The binder covers a surface made mostly of loops on a tail protein from a Parcubacteria group bacterium. Acidic side chains lie there among small polar residues, glycines and a few valines and isoleucines.

Target sequence: MAFVDAESGAILYEKEGEGTIVLAGTVTKGDILGYSAGWKIAIATTGGVVQARCVAGEDGVSGQRIVVYFDRVVMGGRFSGGTAGAALYVAEASGEDGHYIETAPSTSGDATKKIGYMVSASIGVITPLYADDSTVA

Starting design, a 93-residue minibinder: SSFIRMLKILIRALRSKFSSRKDIEHQKNRFSYRLRRAGPGELSEEDRRLLEEVERALEEYVKRFGEVSEEELQEVIRILEDAVEELEERENQ

The predicted pose of the binder on its target:
Amino acid sequence: MAFVDAESGAILYEKEGEGTIVLAGTVTKGDILGYSAGWKIAIATTGGVVQARCVAGEDGVSGQRIVVYFDRVVMGGRFSGGTAGAALYVAEASGEDGHYIETAPSTSGDATKKIGYMVSASIGVITPLYADDSTVA
Amino acid sequence: SSFIRMLKILIRALRSKFSSRKDIEHQKNRFSYRLRRAGPGELSEEDRRLLEEVERALEEYVKRFGEVSEEELQEVIRILEDAVEELEERENQ
């Protein structure tokens, strides 16, 4: 059974480190976000890496101020096929930017920071700032 | 459904004067990715054909970003809005 991030329907069971930011791109509640010339989805792909910083607390579009969580979020509703204990990363594929994925990025230069872990098939704990920023050598 | 939510955020993005071509293209790519991963138990053939029509409209819009008329933009938005309405009606049954 393969991990799936549906990118919609997030339920945030626990939320720590609340703040607000102004968006420079479109996001959906539960997305992993970072800062690069403005707040937007995190991007693992080299040439445009946006390292993870926080989790979107609500949907929004560019120019809108939204609630975010910098520290820790327990999230369900958008994940299935997860493996308890598996680490989570930002996906490194072009069509998958902004996804959570259980496979560590392996392409040189891609962001490979652990941003959380799964606790069941459907629930993950997202910790955007616990690990240091890193990229694949 | 996740598709209804994705379409609603796309409509908001299409209406925003701050959205860039890259932002709309990214949201189209997220939609396309999700559509390709949906199985028969998640989407009927009827719903799949509807969403594929949406995908084609978005692909054409992204290709011509900055060159479309206001009428053409409103047609894309109408296609998305009609799809949302159809999907919502079927979920309420």

The binder meets this surface with its first two helices and the loop between them. All structures and outcomes here are computed, so each verdict reflects a predicted interface and no measured affinity. Every variant is made from the reference, the best design so far, and compared with it. Substitutions are always in the binder.

## Position 23

Q: Asp23, in helix 2, rests against target Gly25 and Thr26 and hydrogen bonds to that threonine's backbone and side chain. What does changing aspartate 23 to leucine do?

A: It is predicted to be deleterious, and the binder can no longer be placed reliably. Leucine's side chain cannot form hydrogen bonds, which probably explains the loss.

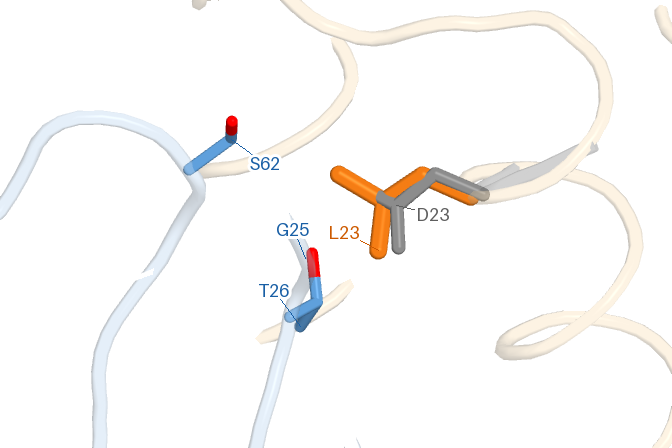
Aspartate 23 to leucine near target Gly25, Thr26 and Ser62, with the old side chain gray, the new one orange and target residues blue. Only one of the repeated predictions is pictured each time, with dashes for its possible hydrogen bonds; the text goes by what most predictions agree on, which may be fewer bonds.

## Position 9

Q: Ile9, in helix 1, leans on target Thr26. How does isoleucine 9 to aspartate fare?

A: The variant comes out behind in the prediction, with no dependable binding pose. A short, charged side chain is probably a poor replacement for nonpolar packing.

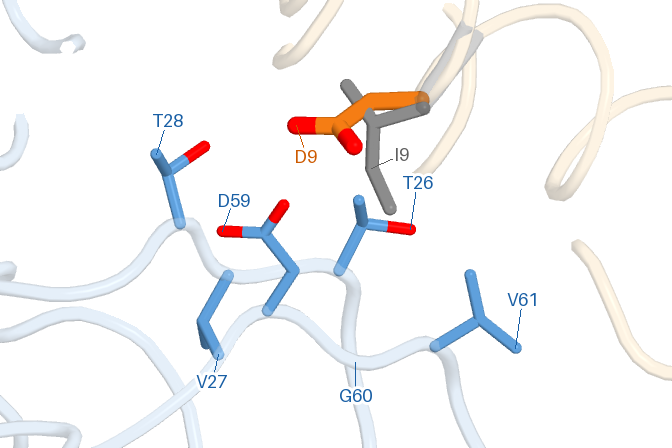
Isoleucine 9 to aspartate, with target Thr26, Thr28 and Asp59.

## Position 9 again

Q: What if the same contact with target Thr26 is left to another nonpolar residue, by changing isoleucine 9 to valine?

A: The modelled interaction gets weaker, and the binder's placement is uncertain. Valine is one carbon smaller, which suggests that reach matters here as well as nonpolar character.

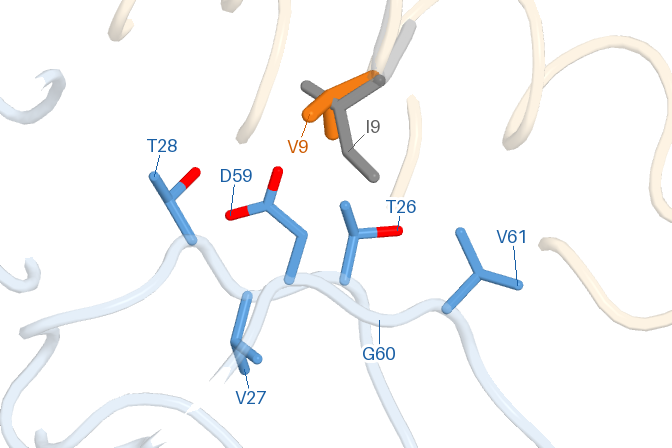
Isoleucine 9 to valine, with target Thr26, Val27 and Thr28.

## Position 26

Q: His26, in helix 2, lies against target Ile41 and Asp97. What follows from histidine 26 to arginine?

A: The modelled interface improves, and this variant becomes the reference. Arg26 keeps the contact with target Ile41 and forms a salt bridge with target Asp97. Its long stem and positive tip seem to suit this pairing of nonpolar and acidic neighbours.

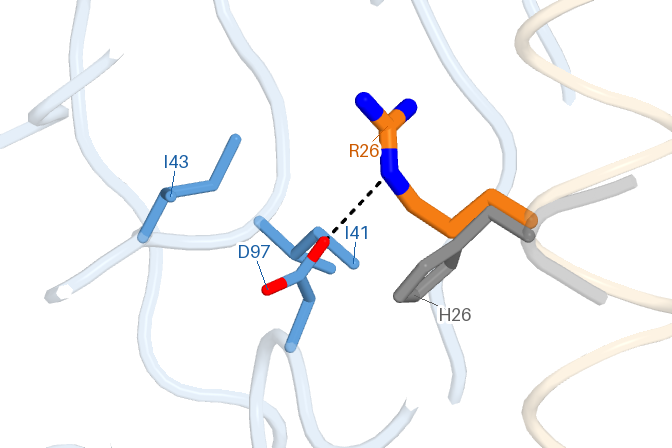
Histidine 26 to arginine, with target Ile41, Ile43 and Asp97.

## Position 59

Q: Glu59, in helix 3, has no lasting contact with the target. Does reversing its charge, glutamate 59 to lysine, matter?

A: The substitution is predicted to be neutral and is not kept. Lysine does not engage the target either, so the charge is probably too distant to count.

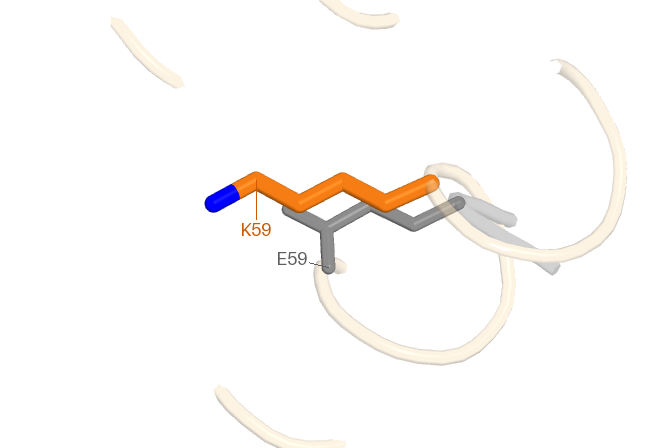
Glutamate 59 to lysine, with no target residue near enough to show.

## Position 16

Q: Ser16, in the loop after helix 1, only grazes target Val61 and Ser62. What is the effect of serine 16 to asparagine?

A: The variant comes out ahead in the prediction and is the new reference. Asn16 settles against target Val61 and hydrogen bonds to the backbone of target Ser62. The longer amide apparently spans a gap that serine cannot.

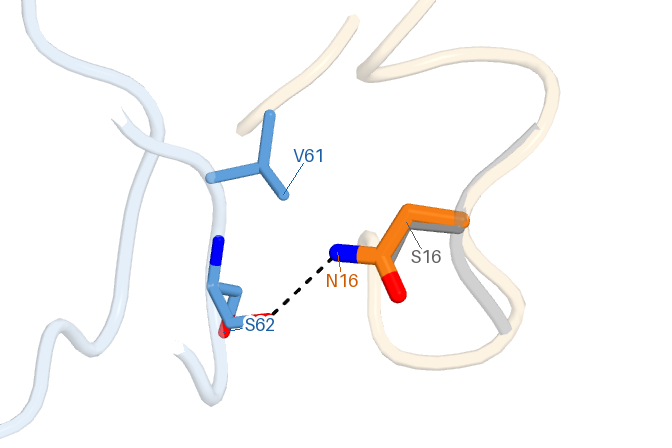
Serine 16 to asparagine, with target Val61 and Ser62.

## Position 16 again

Q: With Asn16 now touching target Val61 and bonded to target Ser62, how does asparagine 16 to phenylalanine fare?

A: The variant is far less likely to bind, by the model, and has no trustworthy pose. The ring cannot supply the hydrogen bond and may be too bulky for this spot.

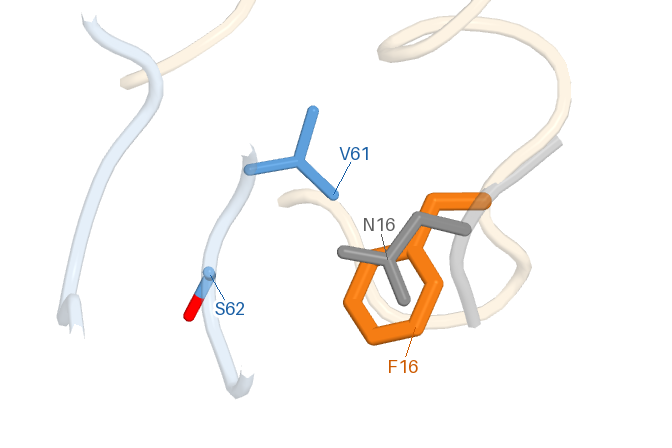
Asparagine 16 to phenylalanine, with target Val61 and Ser62.

## Position 33

Q: Tyr33, in helix 2, sits against target Glu96 and His99. What happens when tyrosine 33 to phenylalanine removes its hydroxyl?

A: The prediction is about level, so the reference stands. Phe33 keeps both contacts and also meets target Gly95, suggesting that the hydroxyl adds little.

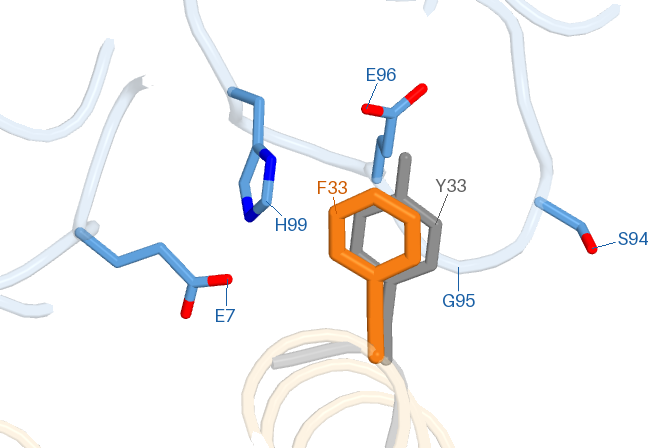
Tyrosine 33 to phenylalanine, with target Gly95, Glu96 and His99.

## Position 41

Q: Gly41, in a binder loop, makes no consistent target contact. What does glycine 41 to glutamate do?

A: The modelled interaction is essentially unchanged, and glycine stays. The glutamate finds no target partner, probably because this loop lies away from the interface.

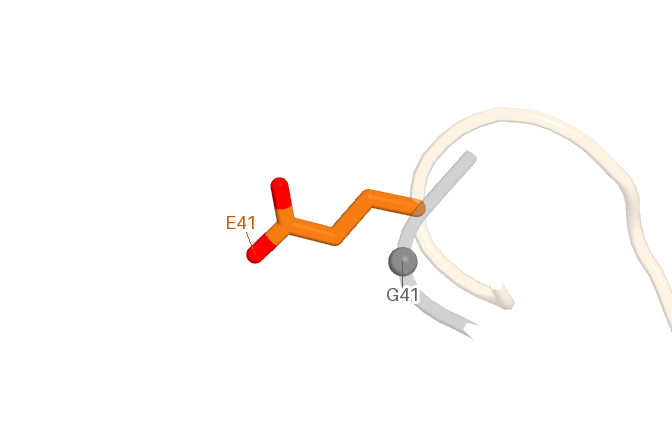
Glycine 41 to glutamate, with no target residue close enough to draw.

## Positions 16 and 34

Q: Asn16 contacts target Val61 and Ser62, while Arg34, in helix 2, just brushes target Ala6. What comes of asparagine 16 to tryptophan together with arginine 34 to phenylalanine?

A: The modelled interface deteriorates sharply, leaving no reliable pose. A large ring at position 16 is a plausible cause, given the earlier phenylalanine there, but the two substitutions cannot be separated.

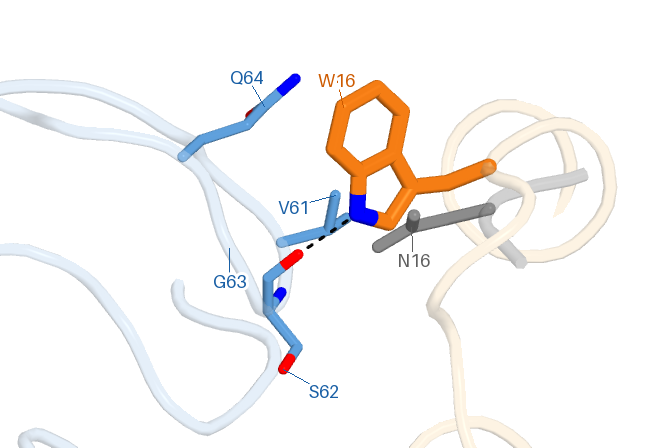
Asparagine 16 to tryptophan, with target Val61, Ser62, Gly63 and Gln64.

## Positions 2 and 12

Q: In helix 1, Ser2 lightly touches target Ala6 and Ser8, and Arg12 hydrogen bonds to target Gln64. How does serine 2 to asparagine with arginine 12 to tyrosine fare?

A: The pair is predicted to be strongly deleterious, and no convincing placement emerges. Losing arginine's flexible reach to target Gln64 may contribute, though neither substitution is tested alone.

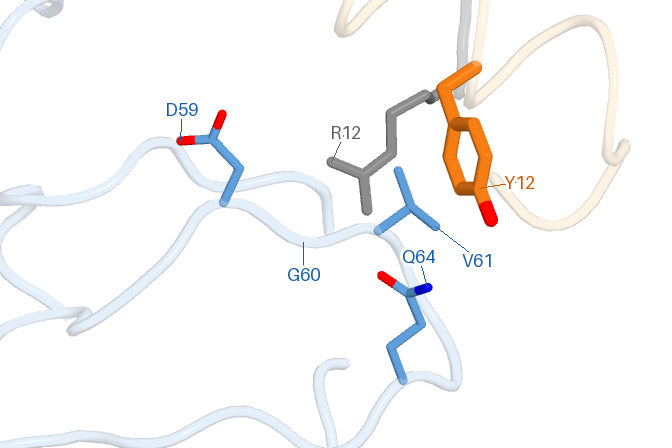
Arginine 12 to tyrosine, with target Asp59, Val61 and Gln64.

## Position 12

Q: What about arginine 12 to alanine, which trims away the side chain bonded to target Gln64?

A: The modelled interaction gets weaker. Ala12 makes only a glancing contact with target Val61, and the binder's Ile9 loses its packing against target Thr26. Arg12 may therefore help to seat helix 1, beyond supplying its own hydrogen bond.

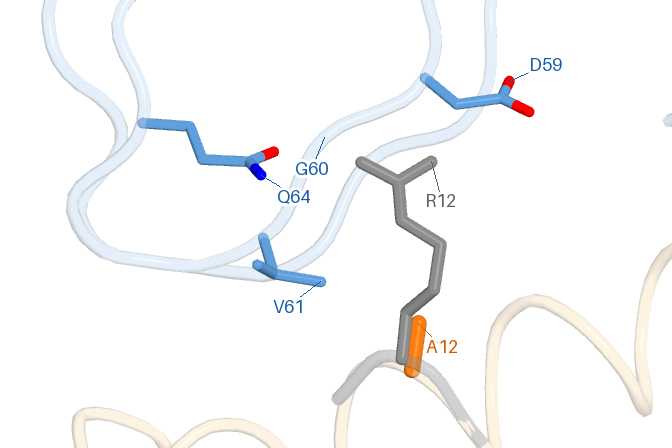
Arginine 12 to alanine, with target Asp59, Val61 and Gln64.

## Position 30

Q: Arg30, in helix 2, lies along target Glu7 and forms salt bridges with it and target Asp31, close to the like charge of target Arg78. What does arginine 30 to valine do?

A: The variant comes out far behind in the prediction, without a credible pose. The salt bridges, which valine cannot make, seem to outweigh any repulsion from target Arg78.

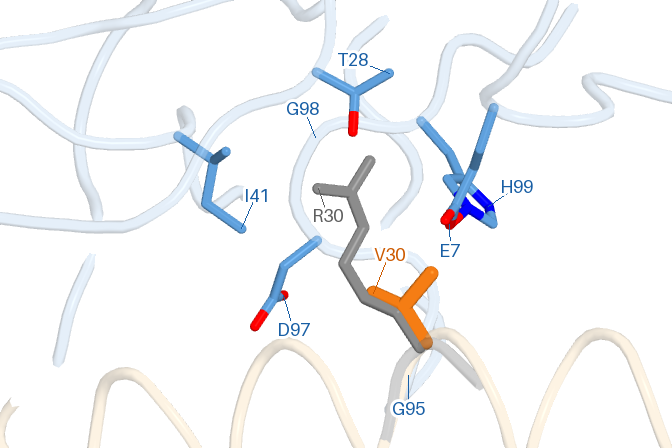
Arginine 30 to valine, with target Glu7, Thr28, Ile41 and Asp97.

## Position 37

Q: Arg37, in helix 2, skims target Phe3 and Val4. What is the effect of arginine 37 to glutamate?

A: It is predicted to be neutral and is not carried forward. Glu37 has no persistent target contact, so those faint touches probably contribute little.

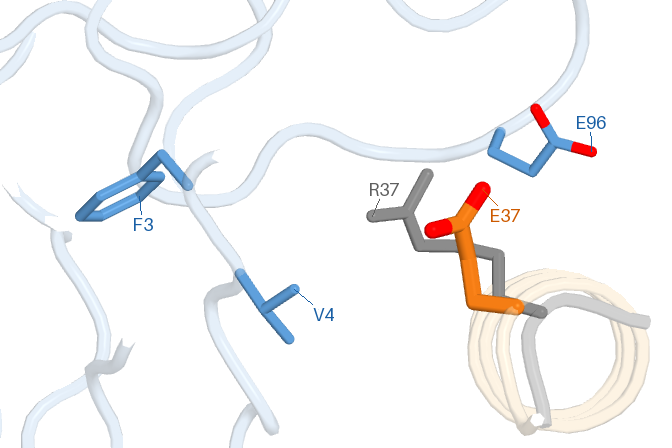
Arginine 37 to glutamate, with target Phe3, Val4 and Glu96.

## Position 33 again

Q: Tyr33 still rests on target Glu96 and His99. How does a smaller ring, tyrosine 33 to histidine, compare?

A: The variant is about as likely to bind, by the model, and tyrosine stays. His33 only grazes target Glu7, Asp97 and His99, which suggests that close packing here is dispensable.

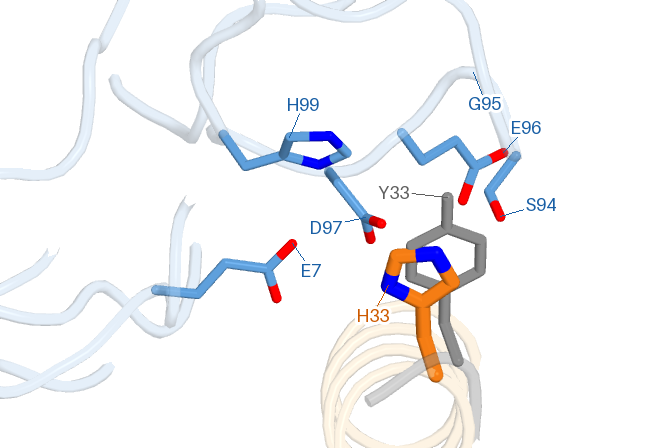
Tyrosine 33 to histidine, with target Glu7, Glu96, Asp97 and His99.

## Positions 5 and 9

Q: In helix 1, Arg5 touches target Ser8 and forms a salt bridge with target Asp59, while Ile9 meets target Thr26. What follows from arginine 5 to histidine plus isoleucine 9 to leucine?

A: The modelled interaction gets stronger, and both substitutions enter the reference. His5 fits against target Ser8 and Asp59, hydrogen bonding to each, and Leu9 reaches target Thr28 as well as Thr26. The new hydrogen bonds, the broader packing or both could be responsible.

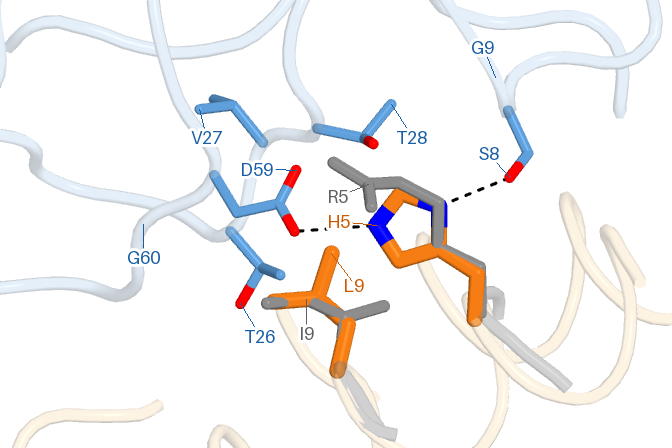
Arginine 5 to histidine and isoleucine 9 to leucine, with target Ser8, Thr26, Thr28 and Asp59.

## Positions 2 and 26

Q: Ser2 brushes target Ala6 and Ser8, and Arg26 lies against target Ile41, without its earlier salt bridge in this reference. What do serine 2 to leucine and arginine 26 to tyrosine do together?

A: The modelled interface deteriorates greatly. Leu2 only skims target Ala6, Glu7 and Ser8, and Tyr26 rests on target Ile43 instead of Ile41. The binder's Arg34 gains a hydrogen bond to the backbone of target Asp5 and a salt bridge with target Glu7, so the contacts do not readily explain the decline.

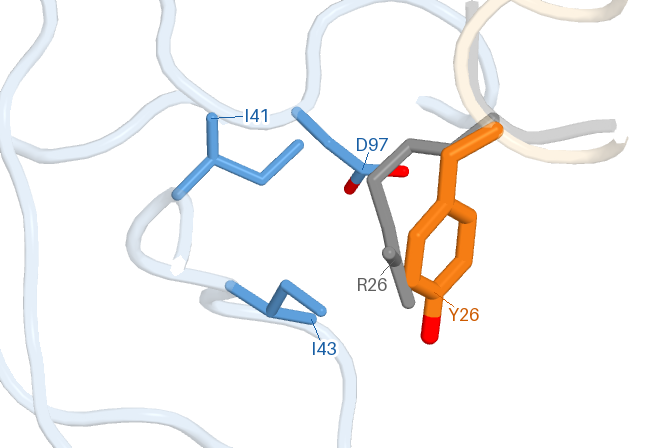
Arginine 26 to tyrosine, with target Ile41, Ile43 and Asp97.

## Positions 16 and 23

Q: Asn16 hydrogen bonds to target Ser62, and Asp23 to target Thr26. How does asparagine 16 to leucine with aspartate 23 to arginine fare?

A: The variant is much less likely to bind, by the model, and its pose is unresolved. Both substitutions remove a hydrogen bond partner of the target's backbone, so either could be the cause.

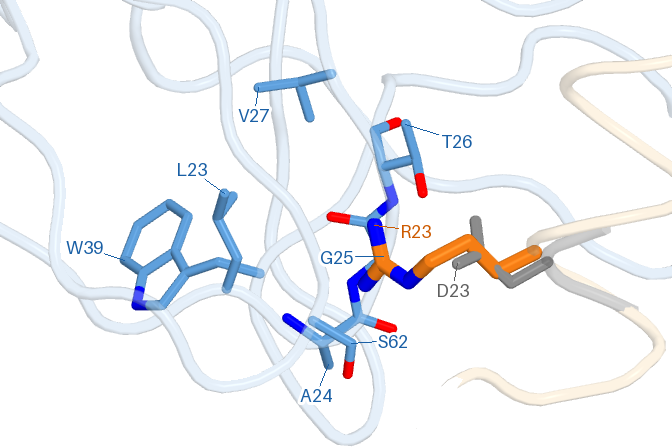
Aspartate 23 to arginine, with target Gly25, Thr26 and Ser62.

## What the target wants

The best design overall carries arginine 5 to histidine, isoleucine 9 to leucine, serine 16 to asparagine and histidine 26 to arginine. It comes out far ahead of the start in the prediction, with a confidently modelled interface.

Final sequence: SSFIHMLKLLIRALRNKFSSRKDIERQKNRFSYRLRRAGPGELSEEDRRLLEEVERALEEYVKRFGEVSEEELQEVIRILEDAVEELEERENQ

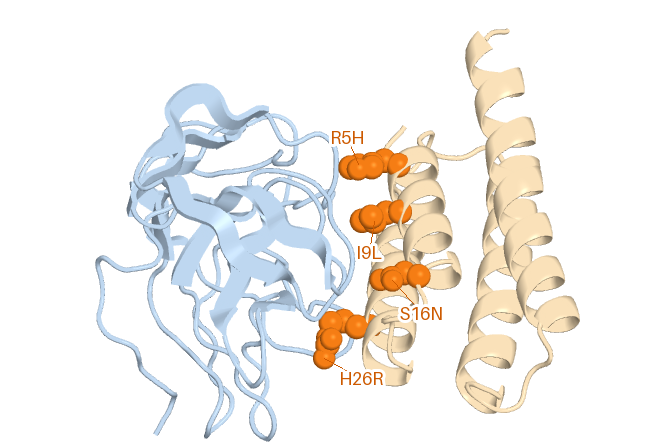
The whole final complex, with the target pale blue, the binder pale orange and side chains that differ from the start as orange spheres.

The predictions favor polar side chains that reach the backbone and acidic groups of this target. On helix 2, that means Asp23 hydrogen bonding to target Thr26, Arg30 pairing with target Glu7 and Asp31, and Arg26 lying on target Ile41 near Asp97. In the preceding loop, they favor the compact amide of Asn16 beside target Val61 and Ser62.

On helix 1, they favor Arg12 reaching target Gln64, along with the combination of His5 at target Ser8 and Asp59 and nonpolar Leu9 across target Thr26 and Thr28. The binder's Phe18 and Gln27 also make contacts, but are never varied. Position 33 accepts each ring tried, and the charge changes at binder positions 37, 41 and 59 make little difference.

The predictions argue against shortening binder residues 9, 12 or 30, putting a nonpolar side chain at 23, or placing a bulky ring at 16. Tyrosine at 12 or 26 is also suspect, though each is seen only alongside a substitution at position 2.